# Changes to a nanobody designed against a PIN family toxin

The nanobody covered a surface formed by the target's N-terminus, two helices, the start of a strand and neighbouring loops, where hydrophobic side chains lay among charged ones. The target was a PIN family toxin component of a toxin-antitoxin system from Pseudomonadota. All structures and shifts in binding described here came from computer modelling of the complex, with nothing measured.

Target sequence: MRIVVDTNVFVSAALKDKSLPSIALHLTTQRAVLLKSVATEKQLLEVIARPYLASLIAAATSDWFKQLMAKAELVSITEKIAACRDTTDDKFLELAVNGHADFILTGDADLLVLNPFRGIPIVAPATFVQGASR

Starting nanobody: QVQLVESGGGSVQPGESLRLSCQASGRLSDIEALAWYRQAPGKQRELVARIHGEFLRRYGDSAWGRFTISRDNTRNTVYLQMTSLNVEDTAVYYCNGDLDFFASPGSEDGYWGRGTQVTVSS

Residues are numbered sequentially along each chain, without an antibody numbering scheme. All changes were in the binder.

In the starting design, which served as the first lead, CDR2 lay across the target's Pro121, Val123 and Phe128, while CDR3 reached its Met1, Arg31 and Phe128. The binder's framework residue Trp64 rested on the target's Pro116, Arg118 and Gly119.

Trial 1. Phe55Val, Leu56Phe and Tyr59Thr, all in CDR2, were predicted to be very damaging. The binder's Phe55 had covered the target's Val123, Thr127, Phe128 and Gly131, and its Leu56 had lain against the target's Phe103, Pro121 and Val123. Its Tyr59 had made a backbone hydrogen bond with target Gly119. The variant could not be placed reliably, so its contacts were unknown. Shrinking one hydrophobic side chain while enlarging its neighbour may have spoiled the fit.

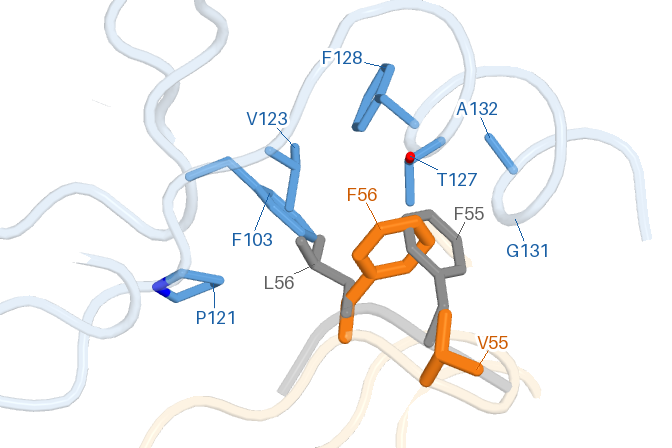
Leu56Phe and Phe55Val near target Phe103, Pro121, Val123 and Phe128, with old side chains in gray, new ones in orange and target residues in blue. Only one of the repeated predictions is pictured each time, with dashes for its possible hydrogen bonds; the discussion ignores those that don't recur across predictions.

Trial 2. With Arg50Ser and Phe55Trp in CDR2 and Phe102Tyr in CDR3, the design was predicted to bind much more tightly. Binder Trp55 kept the packing on target Val123, Phe128 and Gly131, gave up Thr127, and hydrogen bonded to the Gly131 backbone. Tryptophan offers a broad ring with an NH donor that phenylalanine lacks, which plausibly suited this helix end. Binder Tyr102 stayed on target Arg31 and Phe128 and traded packing on Met1 for a backbone hydrogen bond with it.

Binder Ser50 lost the arginine's salt bridge to target Asp102, but binder Arg58 kept its own, and gained packing on target Ala101 and a hydrogen bond to the His100 backbone. The binder's Asp61 also paired with target Arg118. No single change could be credited, and all three were carried forward in the current lead.

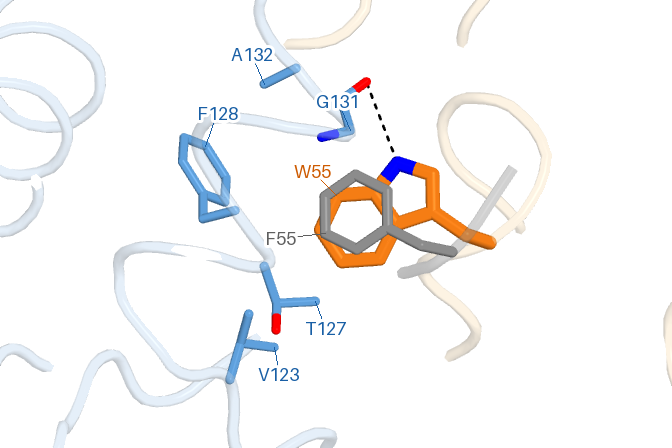
Phe55Trp beside target Val123, Thr127, Phe128 and Gly131.

Trial 3. The CDR2 changes His52Phe, Glu54Asp and Arg57Ile were expected to help. Binder His52 had packed on target Met1, and Phe52 reached both Met1 and Asp102. In CDR3, Tyr102 gained packing on target Met1 and Ala103 formed a backbone hydrogen bond with it. The less polar ring may have settled better against the methionine. Binder Asp54 only grazed target Arg134, where the glutamate had held no lasting contact, and Ile57 brushed target Gly119 and Pro121 as lightly as the arginine had. This variant became the current lead.

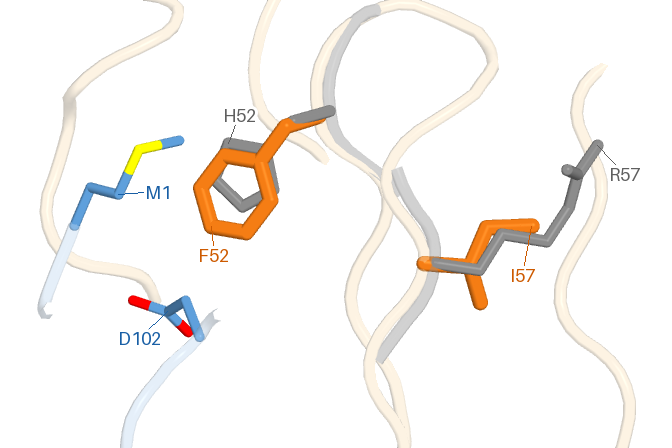
His52Phe and Arg57Ile with target Met1 and Asp102.

Trial 4. Phe52Leu and Arg58Lys in CDR2, with Pro105Tyr in CDR3, ranked far worse than the current lead. No dependable pose emerged. Binder Arg58 had hydrogen bonded to the backbone of target His100 and Ala101, formed a salt bridge with Asp102 and packed on Pro121. Lysine keeps the charge but lacks the flat guanidinium group that can donate in several directions, so it may not have sustained that network. Leucine also removed the ring lying on target Met1, while binder Pro105 had been only marginally in contact.

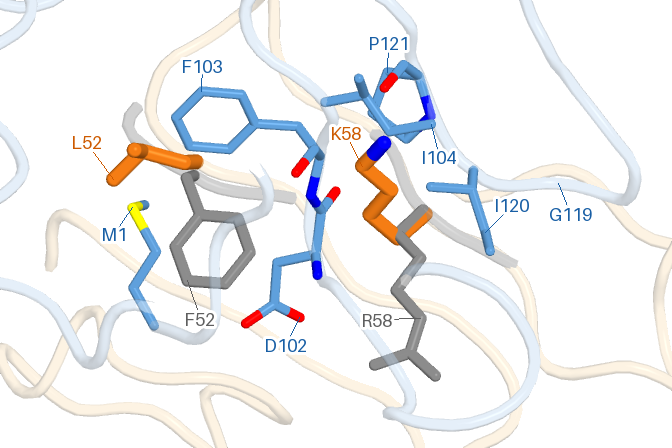
Arg58Lys and Phe52Leu, laid onto the earlier design's pose, near target Met1, Asp102 and Pro121.

Trial 5. Gly53Pro, Arg58Ile and Tyr102His were predicted to impair binding severely. The model left the binder's placement uncertain. Isoleucine could supply neither the charge nor the side-chain hydrogen bonds of binder Arg58, and histidine offered a smaller ring to target Met1, Arg31 and Phe128. Binder Gly53 had no regular contact, though a proline there could have strained CDR2.

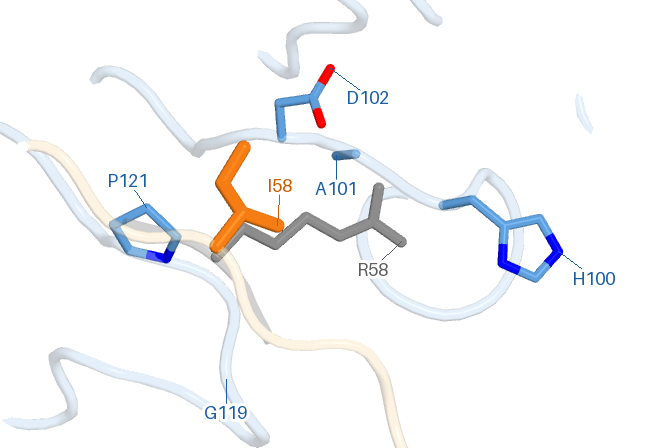
Arg58Ile, laid onto the earlier design's pose, beside target His100, Ala101 and Asp102.

Trial 6. The combination of Asp54Ser, Arg58Ser and Ala103Val was expected to hurt badly. It too gave no trustworthy complex. Serine was probably too short to reach the target loop that binder Arg58 had held. Binder Ala103 had bonded to target Met1 through its backbone, which a branched valine might have displaced, whereas binder Asp54 had little contact to lose.

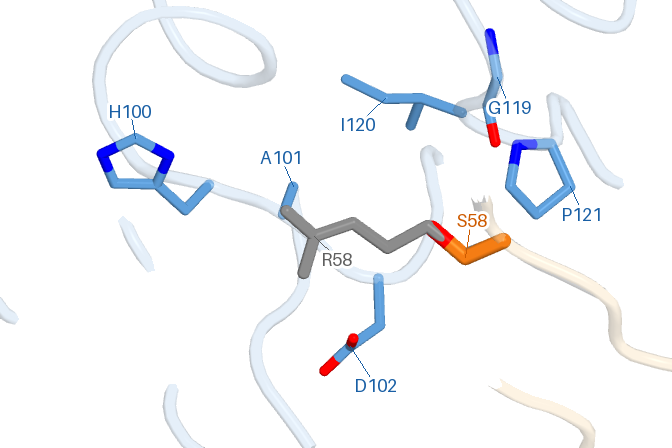
Arg58Ser, laid onto the earlier design's pose, near target His100, Ala101, Asp102 and Pro121.

Trial 7. A variant carrying Phe52Val, Arg58Ser and Tyr102Phe was predicted to bind far more weakly. Binder Ser58 retained only the packing on target Pro121, with the salt bridge and hydrogen bonds gone. Binder Val52 scarcely reached target Met1. Binder Phe102 kept its backbone bond to that residue and its packing on target Arg31 and Phe128, but no longer packed on Met1, and binder Ala103 lost its bond there. The smaller side chains appeared to loosen the hold on both the target's Asp102 loop and its N-terminus.

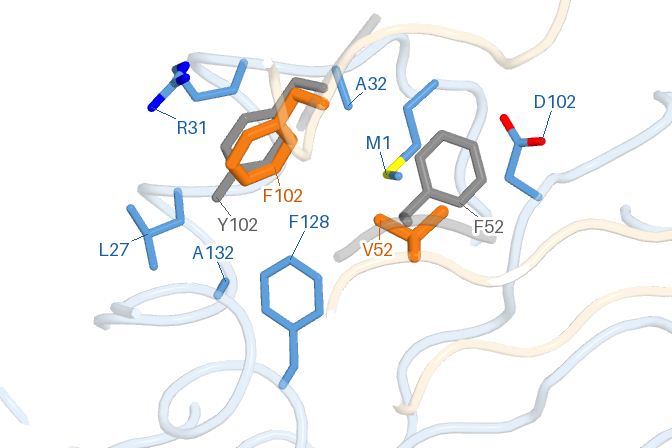
Tyr102Phe and Phe52Val among target Met1, Arg31, Asp102 and Phe128.

Trial 8. Ala33Thr in CDR1, together with Trp55Phe and Pro105Arg, ranked well below the current lead. Binder Phe55 still lay on target Phe128 and Gly131 but lost Val123 and the hydrogen bond to Gly131. Binder Arg105 gained a salt bridge to target Asp102, while Tyr102 stopped packing on target Met1 and Ser104 lost a hydrogen bond to its backbone. Binder position 33 made no consistent contact in either form. The new charge pair evidently did not offset the losses.

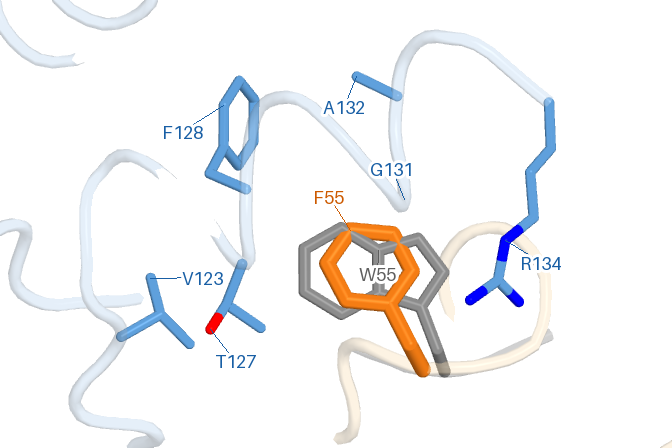
Trp55Phe against target Val123, Phe128 and Gly131.

Trial 9. Phe52Tyr, Arg58His and Pro105His were predicted to be strongly damaging. The variant's binding mode was unresolved. Histidine is shorter than arginine and mostly neutral, making it a poor stand-in at binder position 58 opposite target Asp102. Tyrosine preserved the ring at binder position 52 but added a hydroxyl that may have lacked room or a partner.

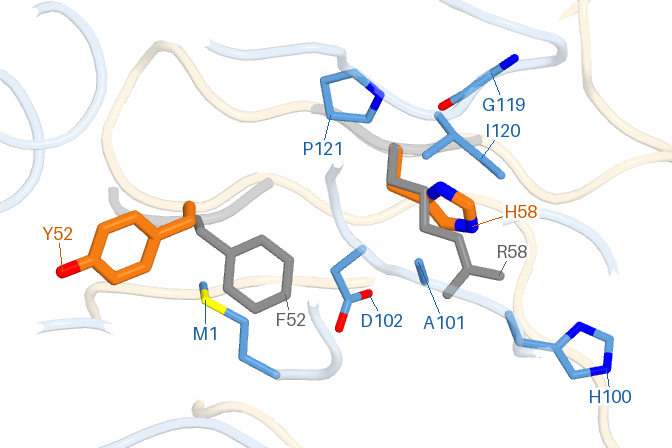
Arg58His and Phe52Tyr, laid onto the earlier design's pose, near target Met1, His100, Ala101 and Asp102.

Trial 10. Together, Phe52Gly, Tyr102Trp and Ala103Val were expected to hurt considerably. Binder Gly52 made no sustained contact, and Val103 merely brushed target Met1 without the backbone bond. Binder Trp102 kept its own bond to Met1 and its packing on target Arg31 and Phe128, and spread onto Thr28 and Ala32 in place of packing on Met1. The binder's Leu56 now met target Met1 and its Ser104 bonded to target Asp102, but its Arg58 lost the bond to target His100 and the packing on His100 and Ala101. Emptying position 52 may have let the surrounding interface shift.

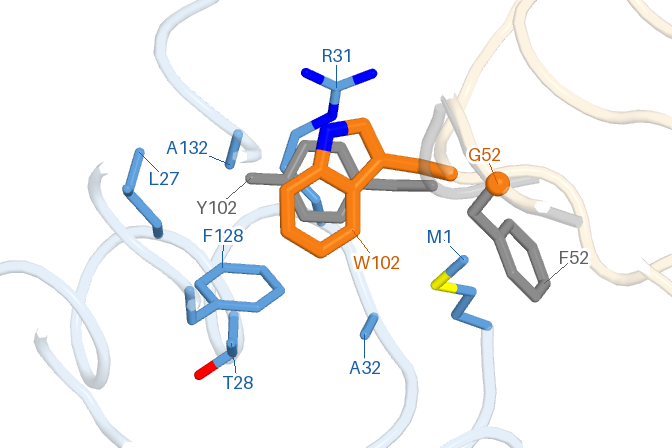
Tyr102Trp and Phe52Gly with target Met1, Thr28, Arg31, Ala32 and Phe128.

Trial 11. Binding was predicted to be much weaker with Phe52Leu, Gly53Phe and Asp100Leu. The new contacts could not be established. In CDR3, Asp100 had formed a salt bridge with target Arg31, which leucine cannot do. The CDR2 changes removed the ring on target Met1 and put bulk where a glycine had been, and either could have contributed.

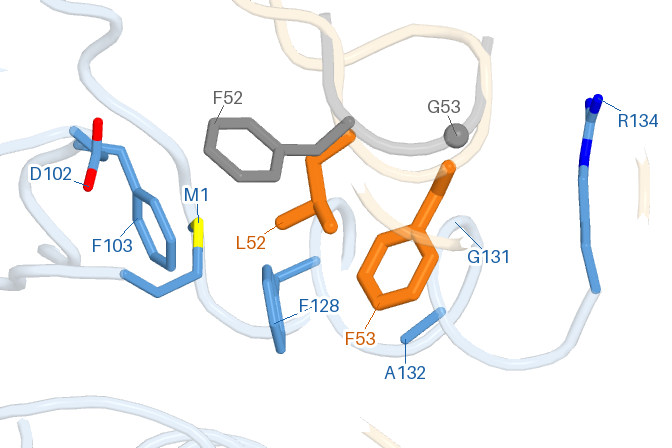
Phe52Leu and Gly53Phe near target Met1, Asp102, Phe103 and Phe128.

Trial 12. Arg58Lys, Tyr102Gln and Ala103Ile ranked far worse. No convincing arrangement was found. Binder Phe52 was intact this time, yet the design fared poorly with lysine at 58, as in trial 4. Glutamine also took the aromatic ring away from target Arg31 and Phe128, and isoleucine may have crowded target Met1, so the lysine's share remained unclear.

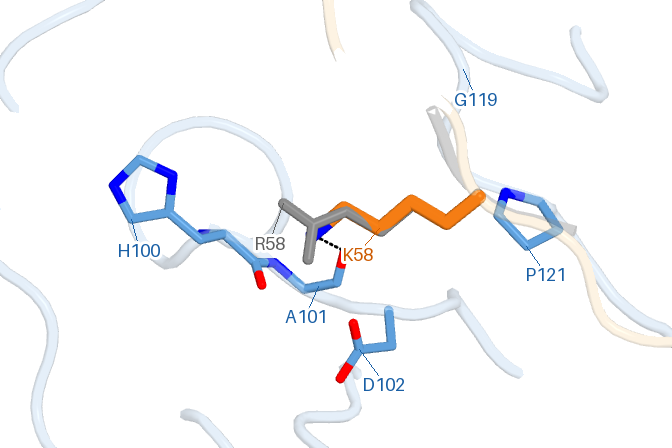
Arg58Lys beside target His100, Ala101, Asp102 and Pro121.

Trial 13. Phe52Tyr, Trp55Phe and Pro105Arg were predicted to impair binding greatly. The last two had appeared in trial 8 and still allowed a defined pose, whereas this variant had none. The hydroxyl at binder position 52 may have disturbed the packing on target Met1 and Asp102, on top of removing the tryptophan's donor to target Gly131.

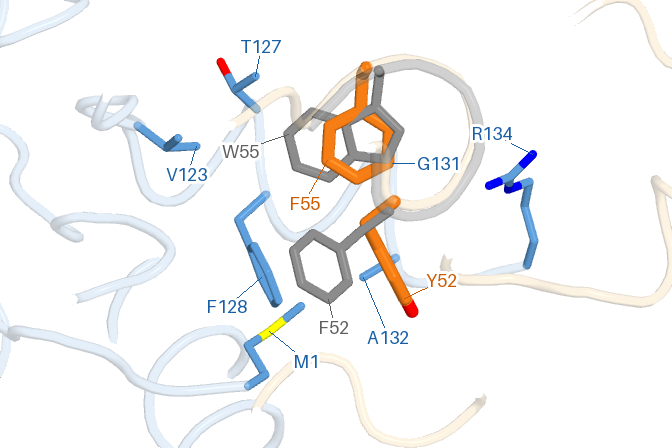
Trp55Phe and Phe52Tyr, laid onto the earlier design's pose, near target Met1, Val123, Phe128 and Gly131.

Trial 14. The CDR2 set of Ser50Pro, Arg58Leu and Tyr59Phe was predicted to be highly damaging. The model could not seat this binder with confidence. Leucine removed the polar contacts of binder Arg58, a likely cause. Binder Tyr59 had bonded to target Gly119 through its backbone, which phenylalanine could in principle still do. Binder Ser50 had only skimmed target Asp102, but proline might have distorted the nanobody locally.

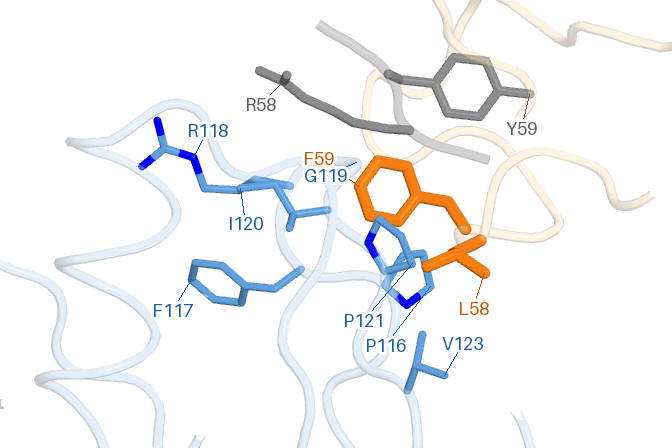
Arg58Leu and Tyr59Phe, laid onto the earlier design's pose, near target Arg118, Gly119 and Pro121.

Trial 15. With Trp55Phe, Asp100Asn and Tyr102Phe, the design ranked far behind the current lead. Binder Phe55 again lost target Val123 and the hydrogen bond to Gly131. Neutral Asn100 no longer engaged target Arg31, suggesting that this contact depended on charge. Binder Phe102 kept the tyrosine's contacts and added target Leu27, so the losses at 55 and 100 were the likelier explanation.

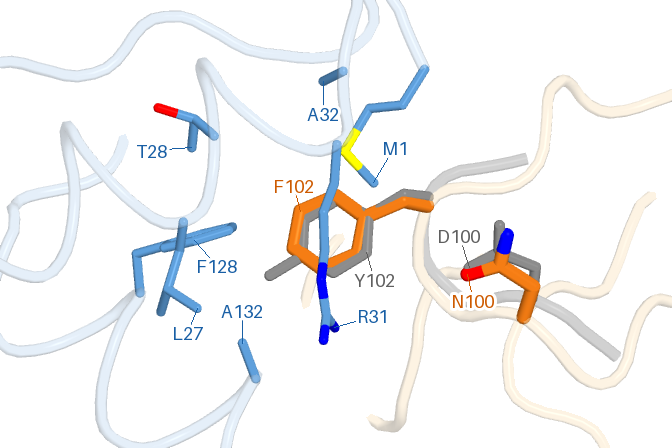
Tyr102Phe and Asp100Asn near target Met1, Leu27, Arg31 and Phe128.

The best design overall came from trial 3 and carried Arg50Ser, His52Phe, Glu54Asp, Phe55Trp, Arg57Ile and Phe102Tyr. It ranked far better than the start, with a confidently predicted interface.

Final nanobody: QVQLVESGGGSVQPGESLRLSCQASGRLSDIEALAWYRQAPGKQRELVASIFGDWLIRYGDSAWGRFTISRDNTRNTVYLQMTSLNVEDTAVYYCNGDLDFYASPGSEDGYWGRGTQVTVSS

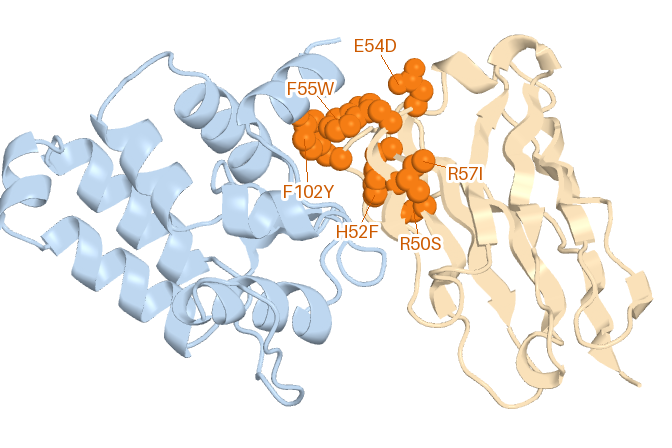
The whole final complex, with the target in pale blue, the binder in pale orange and side chains that differ from the start as orange spheres.

Changes always came in groups, so preferences at single positions were inferred. The predictions favored a binder with arginine at 58 to hold the target's His100 to Asp102 loop, tryptophan at 55 to cover Val123 and Phe128 while bonding to Gly131, and phenylalanine at 52 against Met1. In CDR3 they favored aspartate at 100 opposite target Arg31, a ring such as tyrosine at 102, and a small residue at 103, with the binder's backbone bonding to target Met1. The binder's Leu56 and Phe101 added hydrophobic packing, while its Tyr59, Asp61 and Trp64 held the target's Pro116 to Gly119 stretch.

The predictions argued against replacing binder Arg58, even with lysine, shrinking Trp55, shrinking Phe52 or adding a hydroxyl to it, neutralising Asp100, and branching at 103. Extra charge pairs with target Asp102 were not needed in the model: the design improved while losing one from binder position 50 and worsened while gaining one from 105.